# A minibinder against Trichinella dihydrofolate reductase

The target was dihydrofolate reductase from Trichinella.

Target sequence: MAQVNIIVAICEKYGVGKNNSLPWHLSKEIQHFKKMTTSVSDPNKINAVIMGRNTWNSIPVKFRPLSGRLNIIVSSTMPQLNEEDVIVVSNWREAIEMVKHPLSEKFIETFWICGGAKLYKDVIESGLWNRLYVTWIMKEFDCDVFFSFPDKKTLKLVEDDRIPSDIQVEKGISYKYEVFENCMKRQS

Starting binder sequence: MTLEEVIEEAADHYADFVAERDGLDEEEKEALRELLRRFIREEFPDYTGEELAVDVLPLFFVYAFP

A model of the two together, with the target as the first chain:
């Protein structure tokens, strides 16, 4: 079965964003997101990214969909789009039931949950996810959107060879990567 | 798209999106456009327009509007 992973950047006090602030960031962090969400272990497979409607709409039309990945938009009100790499679903559980990319017929290796905040919360509360990929930004920013971190007793810190284990610094901001496995997901 | 076309598309989209959500006036929108133009030029000075449009700016927007 395909993996269901969550990827998020969180600043101190669990902030994930401020709607009127520019990200000061972080070309390495952008490359991390691209690397993780496009990487497949089987070259005959493809990944999918799952995002809410507001996240999708925040991307300028000329810059979407995210290349090299099936883009899945969660919205109960959006119509389907006539684009090869874009699918609209009414709830995120419909997305993870997909086995293959609808046009290329490649098997989907990993679904990446990419936000926004409501989608993160819904997925986490469901327990139907495998791993949580966190970038910890070691600075507090004025945020009005926050990440609801899972109960740490349900998590196991794991290693991933694609991820540096040491503290990173870019533009005077320290950050590090951690990966957590969800110990409560039933294996079938 | 040229580099300048990409920068203007990003700046226009950012300002329009924030202004619609937050009810900004035209002076506030223009300030956001200029802020984003300067941000892109300062942070990604060696990128082509195509590299920005495909590899950088889509993800910038994903992070900016969680």
């Amino acid at each position: 079965m395909a993996q269901v992973n969550i990827i998020v950047a969180i600043c101190e006090k669990y902030g994930v964003g401020k709607n009127n602030s520019l990200p000061w960031h972080l070309s390495k962090e952008i490359q991390h997101f691209k690397k993780m969400t496009t990487s497949v272990s089987d070259p005959n497979k493809i990944n999918a990214v799952i995002m809410g409607r507001n996240t999708w709409n925040s991307i300028p039309v000329k810059f979407r969909p995210l290349s090299g990945r099936l883009n899945i938009i969660v919205s109960s009100t959006m119509p389907q789009l006539n684009e090869e790499d874009v699918i609209v679903v009414s709830n995120w559980r419909e997305a993870i039931e997909m086995v293959k990319h609808p046009l290329s017929e490649k098997f989907i290796e990993t679904f990446w949950i990419c936000g926004g905040a409501k989608l993160y919360k819904d997925v986490i509360e469901s327990g139907l996810w495998n791993r949580l990929y966190v970038t910890w930004i070691m600075k507090e920013f004025d945020c009005d959107v926050f990440f609801s971190f899972p109960d740490k007793k349900t998590l196991k810190l794991v290693e991933d060879d694609r991820i540096p284990s040491d503290i990173q610094v870019e533009k005077g901001i320290s950050y590090k990567y951690e990966v957590f496995e969800n110990c409560m997901k039933r294996q079938s | 798209m040229t580099l300048e076309e990409v920068i203007e598309e990003a700046a226009d989209h950012y300002a329009d999106f924030v202004a619609e959500r937050d009810g900004l006036d035209e002076e506030e929108k223009e300030a956001l456009r200029e802020l984003l133009r300067r941000f892109i030029r300062e942070e990604f000075p060696d990128y082509t327009g195509e590299e920005l449009a495909v590899d950088v700016l889509p993800l910038f927007f994903v992070y900016a509007f969680p």

All structures and binding effects described here were predicted by computation, and none was measured.

## Around target Ser58, Ile59 and Phe63

F61L, in the binder's third helix, was predicted to diminish binding. Binder Phe61 had rested against target Ser58, Ile59, Pro60 and Phe63, with its backbone hydrogen-bonded to Ser58. The mutant could not be placed reliably on the target. Leucine is also hydrophobic, but it probably covered this broad patch less well than a flat ring. The starting binder remained the parent sequence.

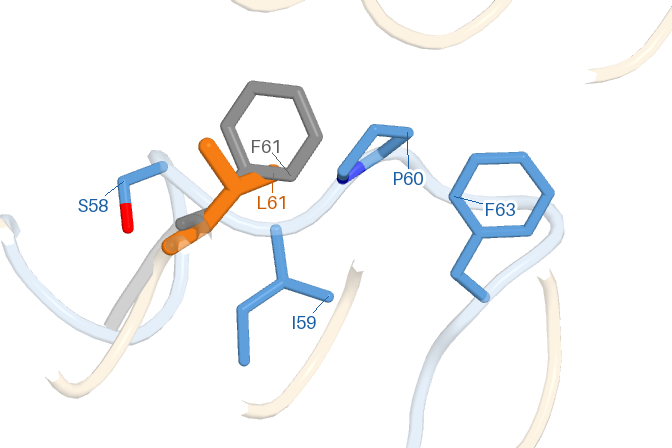
F61L is shown with the old side chain in gray, the new one in orange, and target Ser58, Ile59, Pro60 and Phe63 in blue. Dashes in these pictures mark polar contacts in a single prediction; the description keeps to bonds found in a majority of the models.

With H13F, in the first helix, the modelled interaction got weaker. Binder His13 had touched target Ser58, Ile59 and Pro60 and hydrogen-bonded to the Ser58 backbone. Phenylalanine kept the Ile59 and Pro60 packing, but its ring has no nitrogen to make that bond. Binder Phe61 also lost its packing against target Ser58 and Ile59, and a new contact between binder Phe60 and target Ile30 apparently did not compensate.

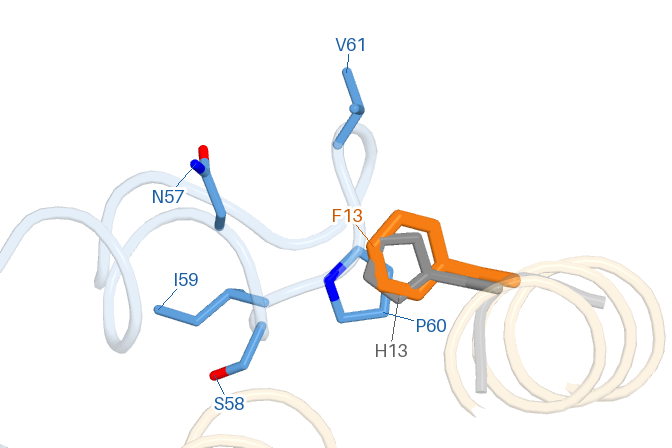
H13F is shown beside the target stretch from Asn57 to Val61.

L57Q was strongly disfavored by the calculation. Binder Leu57, in the third helix, had lain against the ring of target Phe63, whereas the mutant had no dependable bound arrangement. A polar amide pays a price for leaving water, and an aromatic surface probably offered it little in return.

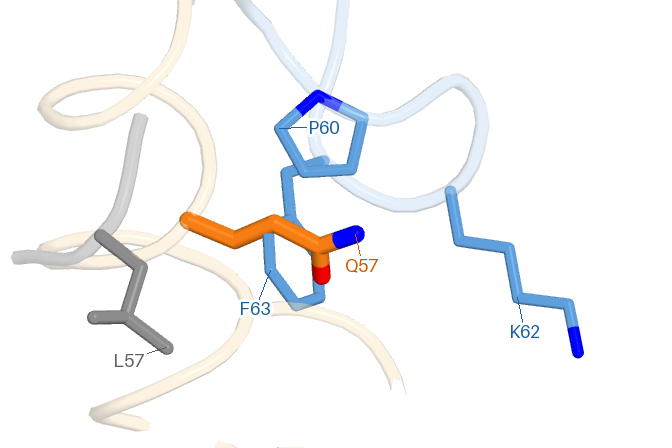
L57Q is overlaid on the parent's pose, near target Pro60, Lys62 and Phe63.

Farther along that helix, V62H was predicted to diminish binding sharply. Binder Val62 had nestled against target Thr55 and Ile59. The mutant's position was uncertain, but a larger, more polar imidazole plausibly fitted poorly where a compact hydrophobic group had been.

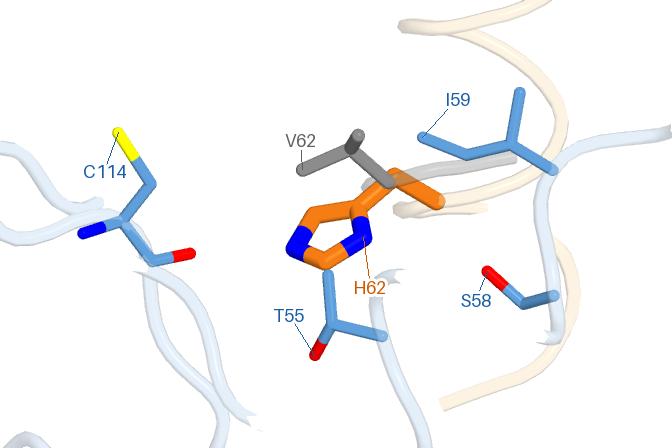
V62H is overlaid on the parent's pose, with target Thr55, Ser58, Ile59 and Cys114.

A53F made the modelled interaction weaker. Binder Ala53, also in the third helix, had set its methyl group against target Phe63. Aromatic rings often pair well, yet this mutant gave no trustworthy complex. With binder Val6, Ala10, Leu57 and Pro58 already gathered around the same target ring, there may have been no room for another.

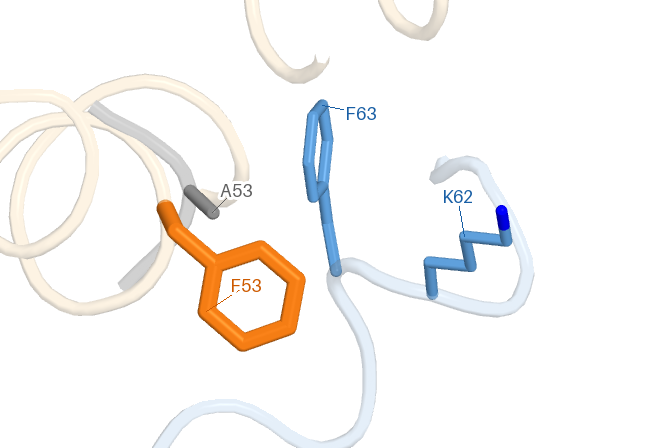
A53F appears next to target Lys62 and Phe63.

## The loop at target Asn19

R21Q, in the first helix, was predicted to boost binding, and this mutant became the parent sequence. Binder Arg21 had leaned on target Asn19 and hydrogen-bonded to its backbone, while glutamine only grazed that residue. Elsewhere, the backbone of binder Phe65 gained a hydrogen bond to target Thr55, and binder Phe61 lost contact with target Phe63. The local contacts did not explain the gain, though the shorter, neutral side chain may have let the binder settle differently.

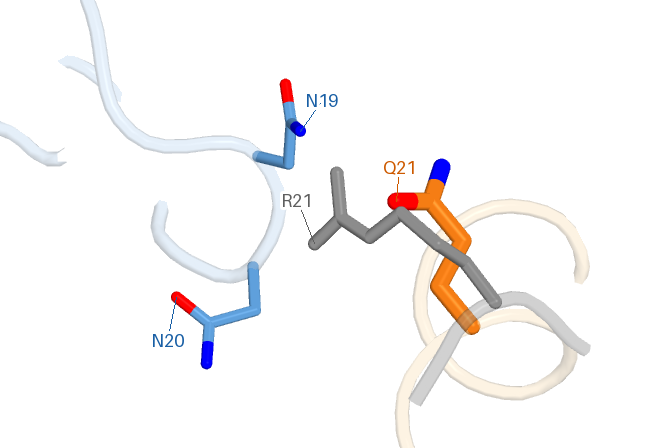
R21Q is shown with target Asn19 and Asn20.

## Target Ser27 to Lys34, and the backbone near Ser58

D55H, made in the new parent sequence, was heavily disfavored by the calculation. Binder Asp55, in the third helix, had packed against target Lys34 and formed a salt bridge with it. The mutant could not be docked with confidence. Histidine carries no negative charge, so losing the ion pair was a likely cause, perhaps compounded by the ring's bulk.

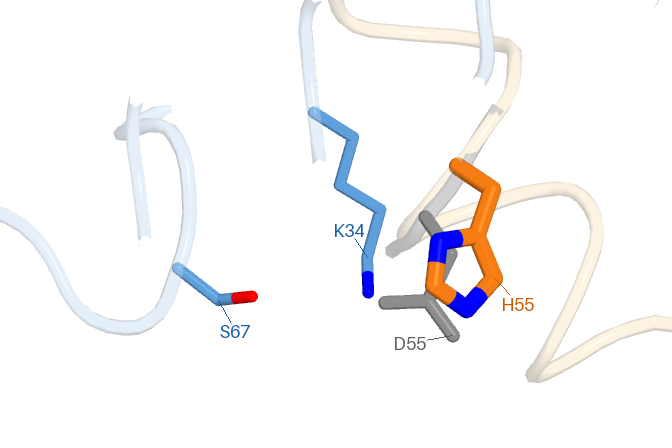
D55H is superimposed on the parent's pose beside target Lys34 and Ser67.

After Y63S, the modelled interaction got much weaker. In this parent sequence, binder Tyr63 had reached from the third helix to target His25 and Glu29. No reliable placement emerged for the mutant. Serine retains a hydroxyl but lacks the ring, and it was probably too short to fill the space.

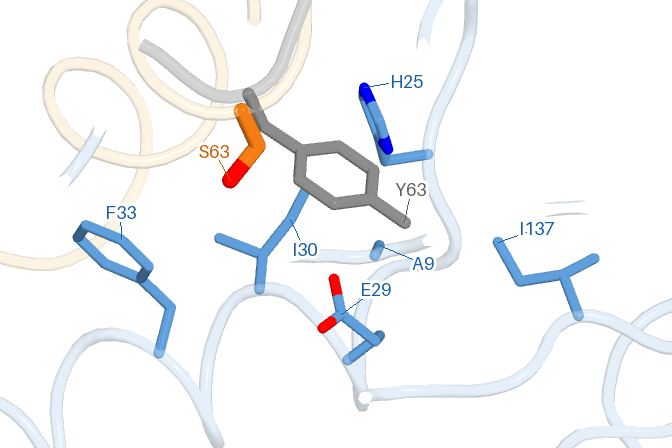
Y63S is shown among target residues including His25, Glu29, Ile30 and Phe33.

H13Y was predicted to diminish binding. Here binder His13 had hydrogen-bonded to the backbones of target Asn57 and Ser58. Tyrosine kept the Asn57 bond and touched target Ile59, Pro60 and Val61, but gave up Ser58. As with H13F, binder Phe61 stopped packing against target Ser58 and Ile59. Together, these mutants suggested that a larger ring at position 13 both forfeited the Ser58 bond and disturbed its neighbor.

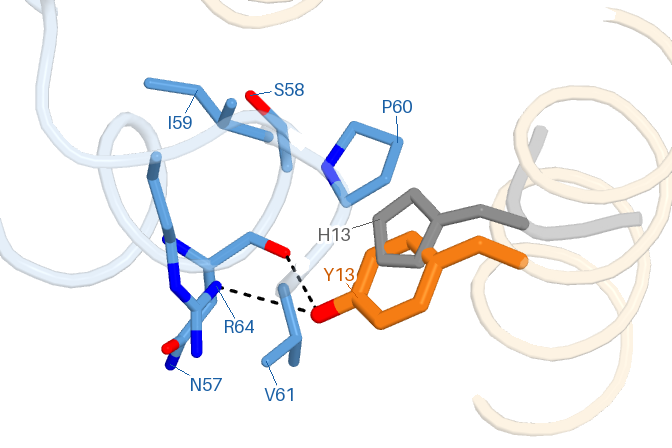
H13Y appears with target Asn57 through Val61 and Arg64.

The substitution F44P left the modelled interaction far weaker. Binder Phe44, in the loop between the second and third helices, had covered target Ser27 and Ile30. How the mutant would sit was unclear. Proline removes the aromatic surface and restricts the backbone, and either effect could have been responsible.

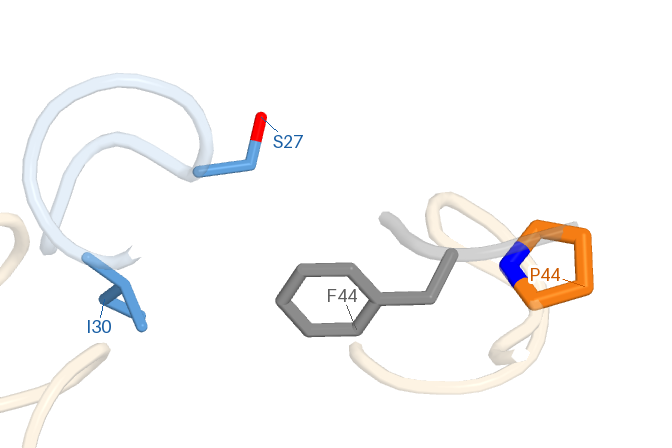
F44P is laid onto the parent's pose near target Ser27 and Ile30.

E43D, at the end of the second helix, was favored by the calculation and joined R21Q in the parent sequence. Binder Glu43 had formed a salt bridge with target Lys171. Aspartate, shorter by a methylene, preserved that bridge while also touching target Ser27 and hydrogen-bonding to it. That gain seemed to outweigh the nearby negative charge of target Glu170 and some losses elsewhere. Binder His13 no longer bonded to the target Asn57 backbone, and binder Leu35 and Phe60 parted from target Leu22 and Pro23, respectively.

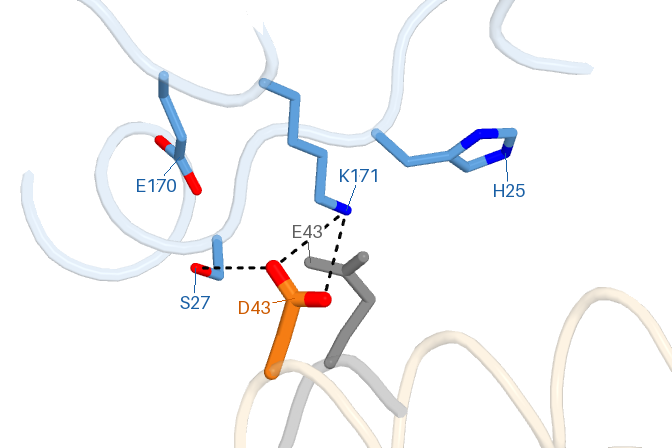
E43D is shown with target His25, Ser27, Glu170 and Lys171.

D55H, now on the R21Q+E43D background, was again predicted to diminish binding greatly. Binder Asp55 had retained its packing and salt bridge with target Lys34, and the mutant once more lacked a convincing bound position. The change at binder position 43 had apparently not made this charge pair dispensable.

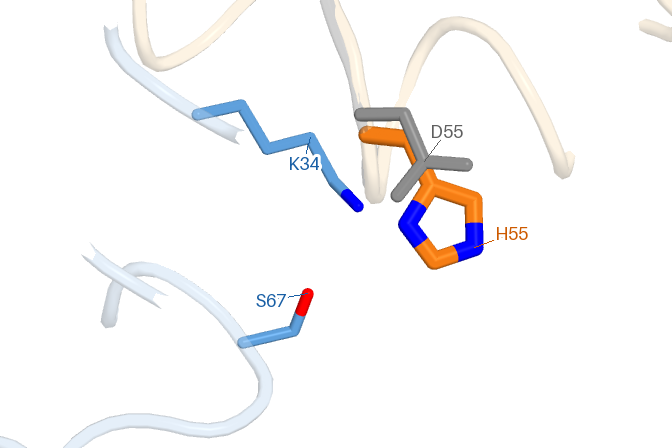
D55H is drawn alongside target Lys34 and Ser67.

## Contacts at target Asn20, Phe63 and Phe33

D22T, in the first helix, was strongly disfavored by the calculation. Binder Asp22 had only brushed target Asn19 and Asn20, and threonine made no consistent contact with the target. These contacts did not account for so large an effect. The lost charge, or the reluctance of a beta-branched residue to sit in a helix, might have contributed.

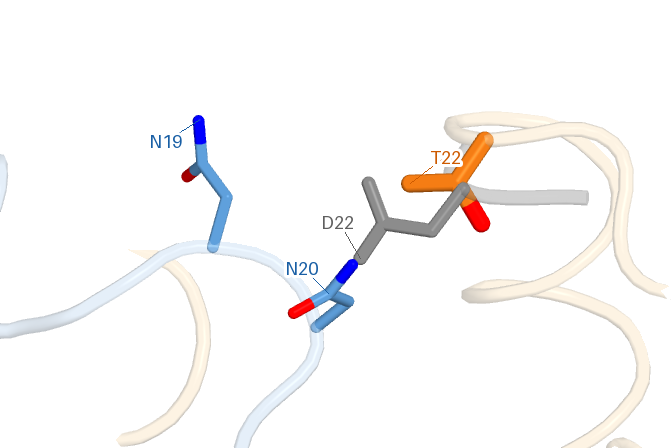
D22T appears near target Asn19 and Asn20.

With L57M, the modelled interaction became much weaker. Binder Leu57 had still been pressed against target Phe63, and the mutant yielded no well-defined complex. Because methionine is hydrophobic, polarity alone could not explain the results at this position. Methionine and glutamine are both longer and more flexible than leucine, suggesting that its compact, branched shape mattered.

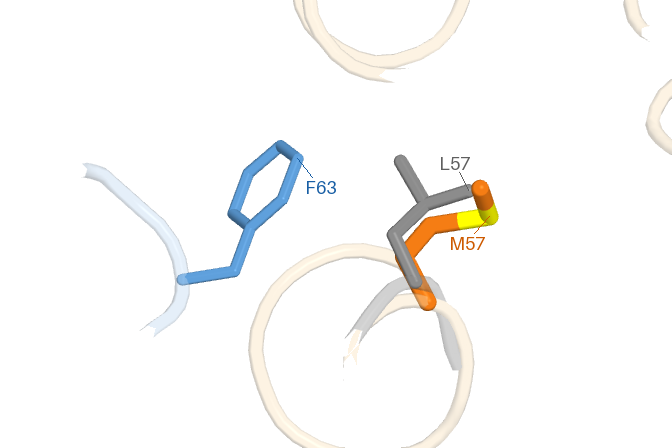
L57M is shown beside target Phe63.

Y63L was predicted to boost binding and was carried forward. In this parent sequence, binder Tyr63 had hydrogen-bonded to the side chain and backbone of target Glu29 while packing against Glu29 and Phe33. Leucine gave up those bonds, kept the packing and added target Ile30. Binder Phe39 also gained contact with target Leu26, as did binder Val62 with target Phe33. Read alongside Y63S, this implied that well-fitted hydrophobic bulk mattered more here than a hydroxyl.

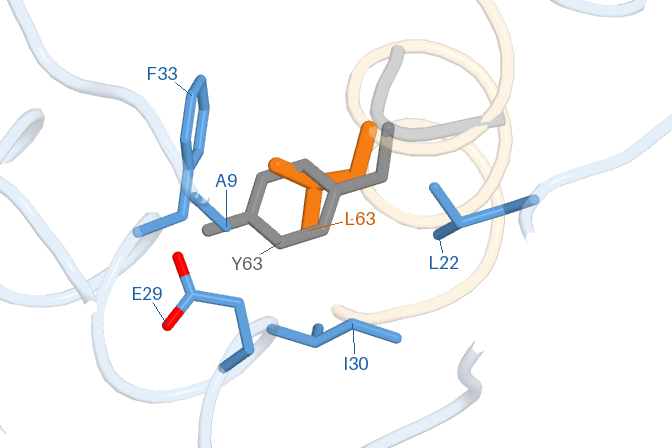
Y63L is shown among target Ala9, Leu22, Glu29, Ile30 and Phe33.

## The interface as a whole

The best design in the series was R21Q+E43D+Y63L. It was predicted to bind far better than the starting binder, and its interface was modelled with confidence.

Final binder sequence: MTLEEVIEEAADHYADFVAEQDGLDEEEKEALRELLRRFIREDFPDYTGEELAVDVLPLFFVLAFP

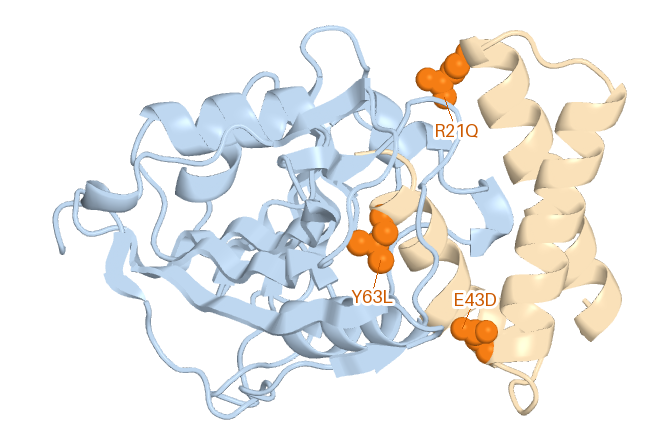
The final complex is shown with the target in pale blue, the binder in pale orange, and the side chains changed by R21Q+E43D+Y63L as orange spheres.

The predictions favored an interface carried mainly by closely fitted hydrophobic side chains on the binder's third helix. Small Ala53 and branched Leu57 suited target Phe63, while aromatic Phe61 suited the target stretch from Ser58 to Pro60. Compact binder Val62 met target Phe33, Thr55, Ile59 and Leu66, and leucine was the best residue tried at position 63, against target Glu29, Ile30 and Phe33. Binder Pro58 and Leu59 also contributed contacts but were never varied. Outside that helix, binder Phe44 was preferred to proline against target Ser27 and Ile30.

Around this core, the calculation favored specific polar partners: binder His13 for the target Ser58 backbone, binder Asp55 for target Lys34, and binder Asp43 for target Ser27 and Lys171. It also preferred binder Gln21 and Asp22, for reasons the contacts left unclear.

The predictions argued against larger rings at binder positions 13 and 53, longer flexible chains at 57, histidine at 62, a very small residue at 63, and removing either the rings at 44 and 61 or the negative charges at 22 and 55.